The target's N-terminal methionine lay where the two antibody chains met, touched by tryptophans from both, beside a helix rich in lysine and arginine. The target was the iron-sulfur subunit of L-aspartate semialdehyde sulfurtransferase from Methanosarcina acetivorans, and the binder was an antibody Fv. Every structure and effect on binding was computed, not measured.

Target sequence: MSMKIKICIPTERIQNPIISETIVETGILLNIMVANIDSTYGELIADVKDSRFARIKKALESRGAIVAILDRPIHRDEEECVECGACISVCPMNVYSFDETWSLCVDEKKCIQCGMCIKMCPHGALKLGE

Starting design: VH: QVQLVQSGAEVKKPGASVKVSCKASGYTFTDHEIHWVRQAPGQGLEWMGYILPDVDYTKYNEKFKGKATMTSDTSASTAYMELSSLRSDDTAVYYCARESAEDEDKKYWGQGTTVTVSS VL: DIVMTQSPSTLSASVGDRVTITCKASQSVNNELAWYQQKPGKAPKLLISDATILQSGVPSRFSGSGSGTEFTLTISSLQPDDFATYFCQQYKFDPWTFGQGTKLEIK

In silico complex, binder last:
Amino acid sequence: MSMKIKICIPTERIQNPIISETIVETGILLNIMVANIDSTYGELIADVKDSRFARIKKALESRGAIVAILDRPIHRDEEECVECGACISVCPMNVYSFDETWSLCVDEKKCIQCGMCIKMCPHGALKLGE
Amino acid sequence: QVQLVQSGAEVKKPGASVKVSCKASGYTFTDHEIHWVRQAPGQGLEWMGYILPDVDYTKYNEKFKGKATMTSDTSASTAYMELSSLRSDDTAVYYCARESAEDEDKKYWGQGTTVTVSS
Amino acid sequence: DIVMTQSPSTLSASVGDRVTITCKASQSVNNELAWYQQKPGKAPKLLISDATILQSGVPSRFSGSGSGTEFTLTISSLQPDDFATYFCQQYKFDPWTFGQGTKLEIK
């Protein structure tokens, strides 16, 4: 089984290939879902097997990365949601769809916690869980 | 070399709680998950969840959410599982098991803790 | 949840027999399947990982085969120490699930 993790690369480490060095050192595969990296800062969201987390966390932290487990699925406030479908068009992971009755469905398991749908929701009906 | 030693058998009444311990030795406690598995009398095995002691992260089988609470004490290299609001169908042997990092298919098991719930 | 179905539930055999135990998964678990042996009053012992990989210290008369949804544990020549209950377990999906067990008894 797998978990989602967030990896933050601080400014002082952005010039080093810490992700590649970690993979080479550990042999642990990371399925990168989102990467937001520039010359000053990096954030990645990746899947990793649960059994490999402790080891890869240590290797990343030894290179100055910050690692956290993401366990906060997207939550839809059904009272605020008007089922407009704007979130369907912006989600890269197909978390949102309409069912046969044109009701909005949320598949939280597909969520990579990127936050794009939160920014785009005109009614503020979406938030990350606790 | 790796060893998981569990606390002794418990007899409890319905409605009570019980806390089972699992003391680990022979490895770095924070490097590995500790899984909990139960086996009711004459039944198969059921996975209950795991704890990652390094970050105090828990994952529960949905069936046991609200029944089981998994914790750890890193300074004592010990994992705990507490069962609340005990019922007679919580009678089982409870095992802790460690996942292997270098040999991920090699799993080390505690000796089991029998919890008996009877009135 | 992934249902793991073992057959047979009980197997009677004699020392020296070749026995097979099958395990079916309700959907593909690729090769992420383990076989365990359990004797009364003891914790399960891992025999086979990744469907086919024999664990250190396990006698070579044990072998595993299969992938996807169908898996087989084979004991080529049954020994007295092999009378036990055997479980398959998938570890690809949350939650981990076990087969109901196969009790191997002396005939």
């Amino acid at each position: 089984m797998s978990m989602k993790i967030k990896i933050c690369i601080p400014t002082e480490r952005i010039q080093n290939p810490i992700i590649s060095e970690t993979i080479v050192e550990t042999g642990i595969l990371l399925n990168i879902m989102v990467a937001n990296i520039d010359s000053t800062y990096g954030e990645l969201i990746a899947d990793v097997k649960d059994s490999r987390f402790a080891r890869i966390k240590k290797a990343l932290e030894s290179r100055g990365a910050i690692v956290a487990i993401l366990d906060r699925p997207i939550h839809r406030d059904e009272e605020e949601c008007v089922e407009c479908g704007a979130c369907i068009s912006v989600c890269p992971m197909n978390v949102y769809s309409f069912d046969e009755t044109w009701s909005l469905c949320v598949d939280e398991k597909k969520c990579i916690q990127c936050g794009m749908c939160i920014k785009m929701c005109p009614h503020g009906a979406l938030k990350l869980g606790e | 070399q790796v060893q998981l030693v569990q606390s002794g058998a418990e007899v409890k009444k319905p409605g009570a709680s019980v806390k089972v311990s699992c003391k680990a030795s022979g490895y770095t406690f924070t490097d590995h998950e500790i899984h909990w598995v139960r086996q009711a009398p004459g039944q198969g095995l059921e996975w209950m969840g795991y704890i990652l002691p390094d970050v105090d992260y828990t994952k529960y089988n949905e069936k046991f959410k609200g029944k089981a609470t998994m914790t750890s004490d890193t300074s004592a290299s010990t994992a705990y599982m507490e069962l609340s609001s005990l019922r007679s169908d919580d009678t089982a042997v409870y095992y802790c098991a460690r996942e292997s990092a270098e040999d991920e298919d090699k799993k080390y098991w505690g000796q089991g803790t029998t919890v008996t719930v009877s009135s | 949840d992934i249902v793991m179905t073992q057959s047979p539930s009980t197997l009677s055999a004699s020392v020296g027999d070749r026995v097979t135990i099958t395990c079916k998964a309700s959907q593909s678990v690729n090769n992420e399947l383990a076989w365990y042996q359990q004797k009364p009053g003891k914790a399960p012992k891992l025999l086979i990982s990744d469907a086919t990989i024999l664990q250190s210290g396990v006698p070579s008369r044990f072998s595993g085969s299969g992938s996807g949804t169908e898996f087989t544990l084979t004991i080529s020549s049954l020994q007295p120490d092999d009378f036990a209950t055997y479980f398959c377990q998938q570890y690809k999906f949350d939650p981990w699930t076990f087969g109901q067990g196969t009790k191997l008894e002396i005939k």

Numbering is sequential along each chain. Binder residues are marked VH or VL, and all others belong to the target. Each trial was built on and compared with the template, the best design up to that point.

## Trial 1: CDR-H1 and CDR-L3

Together, VH p.His32Phe and VL p.Trp96Phe were predicted to improve binding slightly, and both entered the template. Neither residue at VH 32 held a steady contact, while the smaller ring at VL 96 still lay against Met1. Elsewhere, VH Glu102 gained a salt bridge to Lys49 and VH Lys59 lost one to Asp50, leaving no clear explanation.

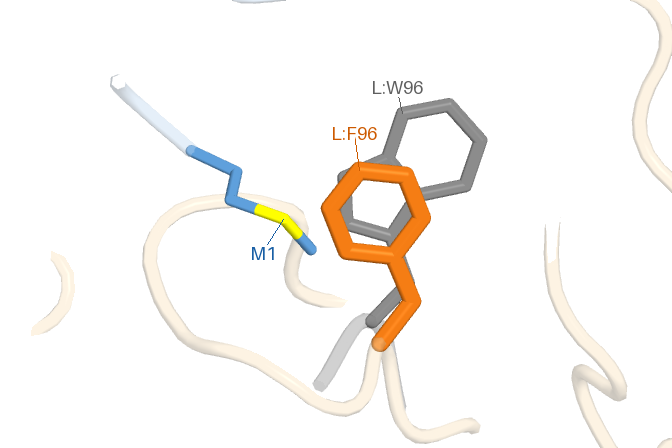
VL p.Trp96Phe beside Met1, with the old side chain gray, the new one orange and the target blue. Here and below, any dashes link polar atoms that lie close in one sampled model; the description keeps to bonds found in a majority of the models.

## Trial 2: CDR-H3 and CDR-L3

VH p.Ser100Tyr with VL p.Phe93Trp left predicted binding about the same, and the template stood. Before and after, these positions only grazed Ser51 and Met1, respectively, so the added bulk apparently found little to cover.

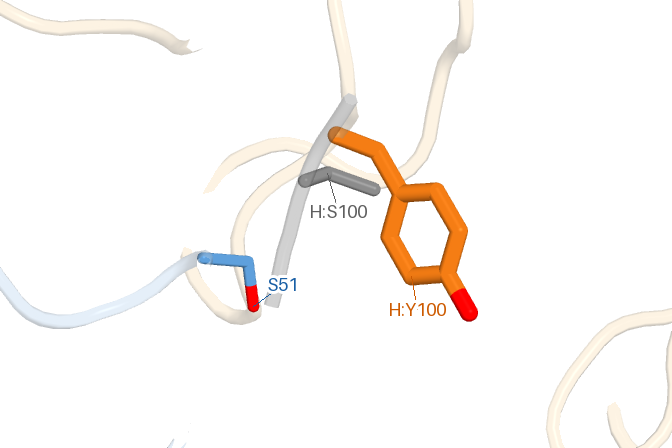
VH p.Ser100Tyr beside target Ser51.

## Trial 3: CDR-H1 and CDR-H2

VH p.Glu33Ala and VH p.Tyr57Ile were predicted to impair binding and were dropped. Alanine removed a like charge near Asp50, but also the packing there and a hydrogen bond to the Ser51 backbone. Isoleucine kept Ile69 and reached Phe53, giving up the tyrosine's packing and hydrogen bond with Asp71. The binder shifted, and either change could have been responsible.

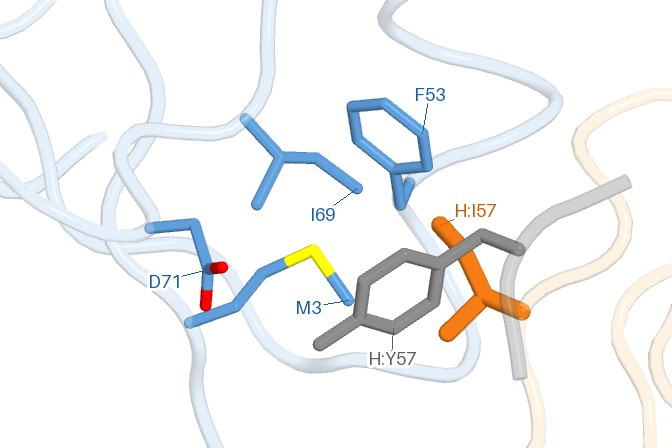
VH p.Tyr57Ile among target Met3, Phe53, Ile69 and Asp71.

## Trial 4: CDR-H3 and CDR-L3

For VH p.Glu99Thr with VL p.Tyr91Ile, predicted binding was essentially unchanged, and neither was kept. VH 99 still only brushed Ser51. VL 91 retained its hydrogen bond to Met1, which joined the two backbones and so probably needed no particular side chain.

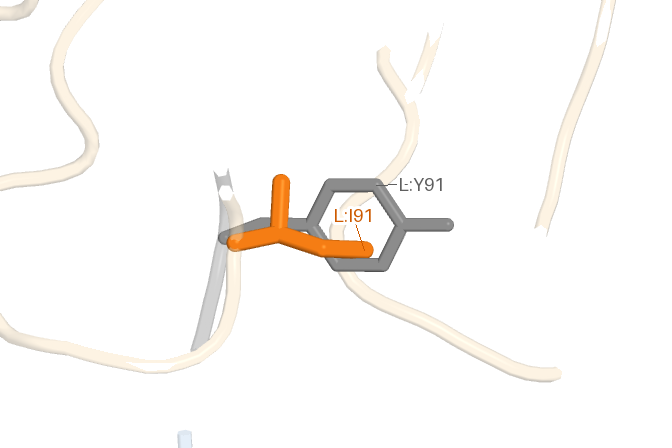
VL p.Tyr91Ile, with no target residue near enough to draw.

## Trial 5: CDR-H3

Combining VH p.Glu99His and VH p.Ala101Glu made little difference to predicted binding, so the template remained. Histidine lost the marginal contact with Ser51. Glutamate formed salt bridges with Arg52 and Arg55, which alanine had scarcely reached. The cost of stripping water from these charges, or the histidine, may have offset any benefit.

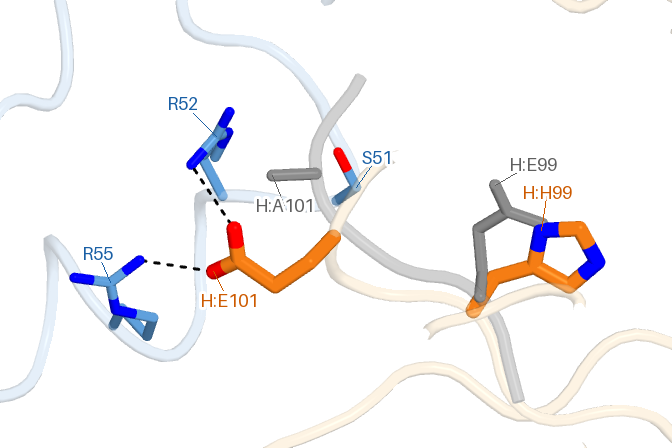
VH p.Ala101Glu and VH p.Glu99His near target Ser51, Arg52 and Arg55.

## Trial 6: CDR-H3 and CDR-L1

VH p.Ala101Tyr plus VL p.Glu32Gln was predicted to impair binding and was set aside. Tyrosine found no stable partner where alanine had skimmed Arg52 and Arg55. Neutral glutamine gave up the salt bridge to Lys49 for a faint contact with Met1, a plausible cost that was not tested alone.

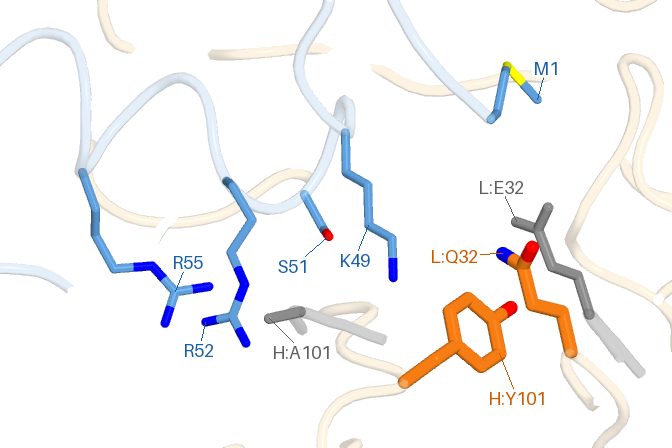
VL p.Glu32Gln and VH p.Ala101Tyr with target Met1, Lys49, Ser51, Arg52 and Arg55.

## Trial 7: CDR-L3

VL p.Lys92Ile and the reversion VL p.Phe96Trp were predicted to improve binding slightly, giving a new template. VL 92 lost its backbone hydrogen bond to Met1, while tryptophan replaced phenylalanine against that residue. VH Glu33 left the like-charged Asp50, and VH Lys59 regained its salt bridge there. This better charge arrangement may have helped.

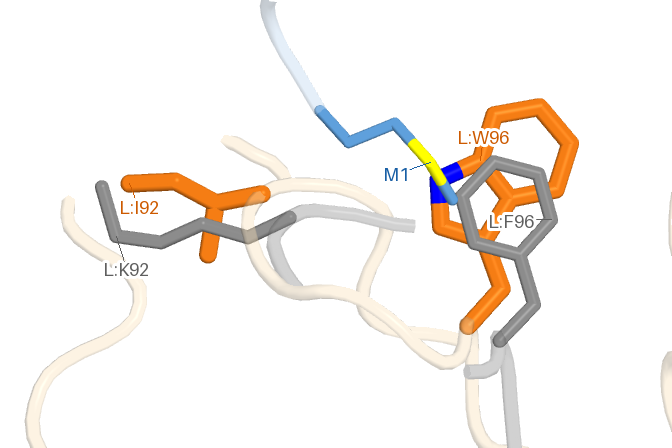
VL p.Phe96Trp and VL p.Lys92Ile around target Met1.

## Trial 8: CDR-H3 and CDR-L3

Pairing VH p.Glu102Tyr with VL p.Ile92Glu was predicted to impair binding, and neither was retained. VH Glu102 had touched Ile28 and formed salt bridges with Arg52 and Arg55. Tyrosine lay against both arginines and hydrogen-bonded to Arg55, but lacked the charge. That loss probably outweighed the new links from VL Glu92 to Lys49 and the Met1 backbone.

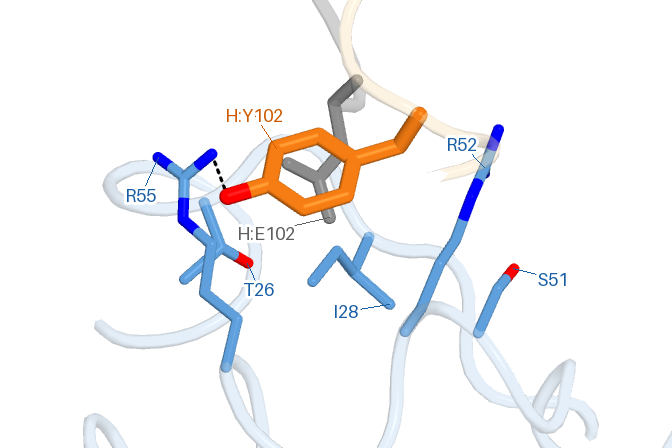
VH p.Glu102Tyr near target Ile28, Arg52 and Arg55.

## Trial 9: CDR-H1 and CDR-L3

VH p.Glu33Lys and VL p.Asp94Tyr were predicted to impair binding severely and were discarded. The old side chains had rested on Ser51 and Met1, respectively, but the variant could not be placed reliably. A more positive binder may have suited the basic helix poorly.

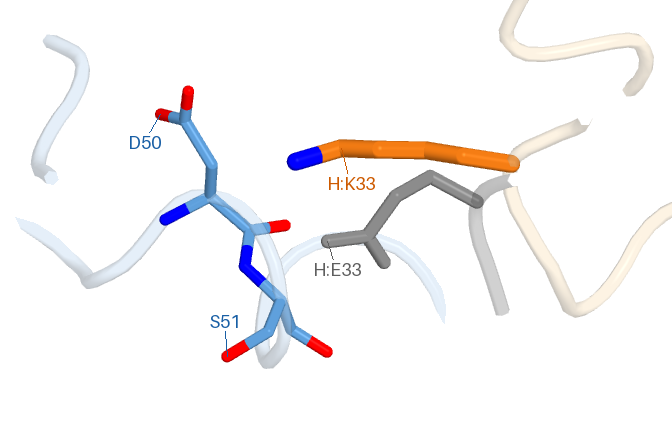
VH p.Glu33Lys beside target Asp50 and Ser51.

## Trial 10: CDR-H1 and CDR-H3

Introduced together, VH p.Thr30Glu and VH p.Glu102Asp were predicted to impair binding greatly, so the template stood. VH 30 lost its hydrogen bond to Lys58. VH Asp102 touched Arg55 but no longer formed salt bridges with it or Arg52, suggesting that reach mattered as well as charge.

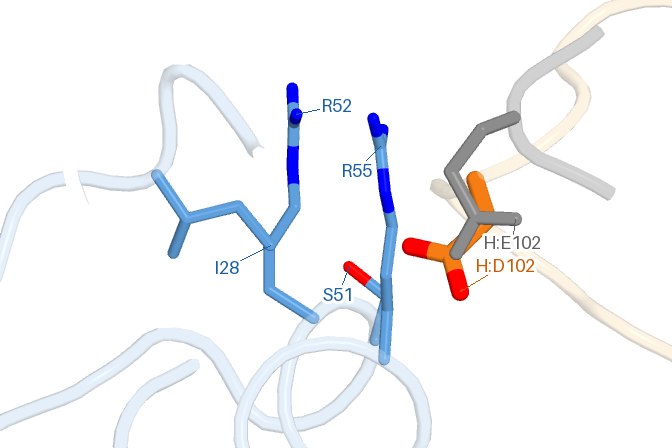
VH p.Glu102Asp near target Ile28, Arg52 and Arg55, with the old binder laid onto the new pose.

## Trial 11: CDR-H2 and CDR-H3

VH p.Tyr57Asn with VH p.Glu99Asn was predicted to impair binding sharply and was not kept. The tyrosine had covered Ile69 and Asp71, and the glutamate had lain against Ser51. No dependable model of the new complex emerged. Since VH 99 had tolerated other replacements, losing the tyrosine was the likelier cause.

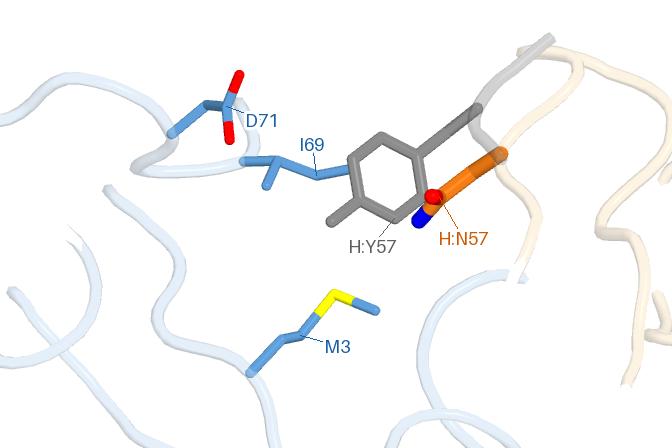
VH p.Tyr57Asn among target Met3, Ile69 and Asp71.

## Trial 12: CDR-H1 and CDR-H2

VH p.Glu33Pro and VH p.Val55Asp were predicted to improve binding, and both were carried forward. Proline preserved the packing against Ser51 and may have stiffened the loop. Aspartate exchanged valine's nonpolar contacts with Phe53 and Lys57 for a salt bridge to Lys57. Their contributions could not be separated.

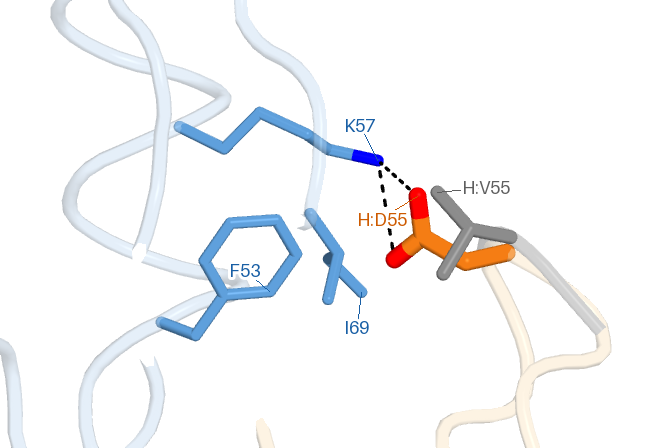
VH p.Val55Asp beside target Phe53, Lys57 and Ile69.

## Trial 13: CDR-H1 and CDR-H3

The combination of VH p.Thr30Gln and VH p.Ala101Trp was predicted to impair binding severely and was dropped. Threonine had hydrogen-bonded to Lys58, and alanine had just reached Arg55. The variant's placement was too uncertain to show whether a lost bond or tryptophan's bulk was responsible.

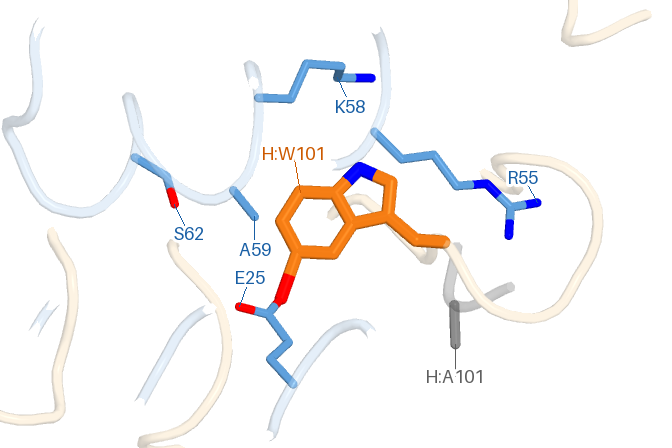
VH p.Ala101Trp near target Glu25, Arg55 and Lys58, with the old binder laid onto the new pose.

## Trial 14: CDR-H1 and CDR-H2

With VH p.Phe32Tyr and the reversion VH p.Asp55Val, predicted binding stayed about level, and the template was retained. Either ring at VH 32 rested on Arg55. Valine surrendered the Lys57 salt bridge and again lay against Phe53 and Lys57, suggesting that packing and charge pairing served similarly here.

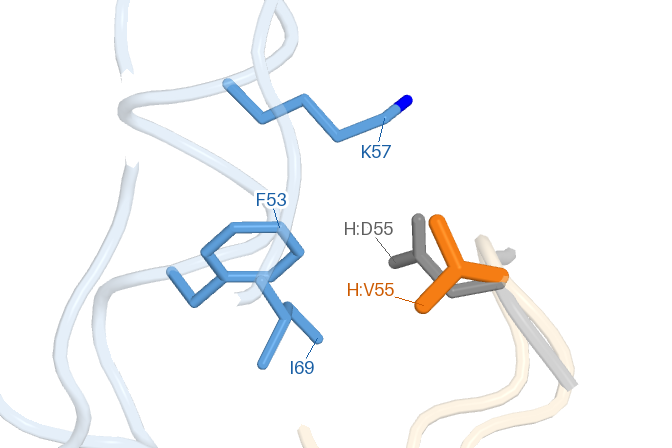
VH p.Asp55Val beside target Phe53, Lys57 and Ile69.

## Trial 15: CDR-H2

VH p.Tyr50Asn and VH p.Asp54Tyr were predicted to impair binding greatly, and neither was adopted. Asparagine lost the hydrogen bond and packing with Asp50, while VH 54 traded its Lys57 salt bridge for contact with Lys58. The binder moved, perhaps because these anchors were gone.

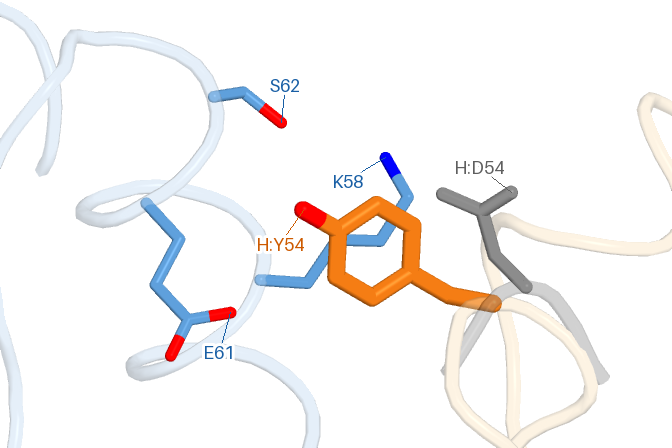
VH p.Asp54Tyr near target Lys58, Glu61 and Ser62, with the old binder laid onto the new pose.

## The design and its site

The best design came from trial 12 and differed from the start by VH p.His32Phe, VH p.Glu33Pro, VH p.Val55Asp and VL p.Lys92Ile. Together these were predicted to improve binding greatly, with moderate confidence in the modelled interface.

Final design: VH: QVQLVQSGAEVKKPGASVKVSCKASGYTFTDFPIHWVRQAPGQGLEWMGYILPDDDYTKYNEKFKGKATMTSDTSASTAYMELSSLRSDDTAVYYCARESAEDEDKKYWGQGTTVTVSS VL: DIVMTQSPSTLSASVGDRVTITCKASQSVNNELAWYQQKPGKAPKLLISDATILQSGVPSRFSGSGSGTEFTLTISSLQPDDFATYFCQQYIFDPWTFGQGTKLEIK

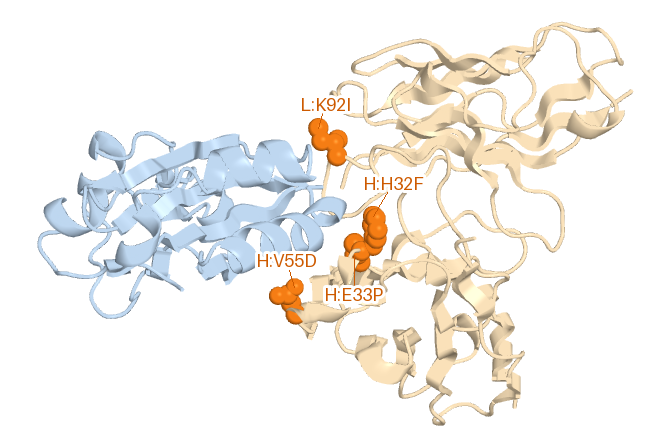
The final complex, with the target pale blue, the binder pale orange and side chains that differ from the start as orange spheres.

The predictions favored acidic side chains facing the target's positive charges: VH Glu102 at Arg52 and Arg55, VH Asp31 at Lys58, VH Asp54 at Lys57 and VL Glu32 at Lys49. They also favored tyrosines that both packed and hydrogen-bonded, VH Tyr50 at Asp50 and VH Tyr57 at Ile69 and Asp71. VH Trp47 and VL Trp96 supplied aromatic surface for Met1, which also bonded to the VL 91 backbone. Proline suited VH 33, an aromatic ring suited VH 32, and either aspartate or valine fitted VH 55.

Although paired changes left individual causes uncertain, the predictions argued against shortening or neutralizing VH Glu102, removing the acids at VH 54 and VL 32, replacing either anchoring tyrosine or VH Thr30, and placing lysine at VH 33 or a large ring at VH 101.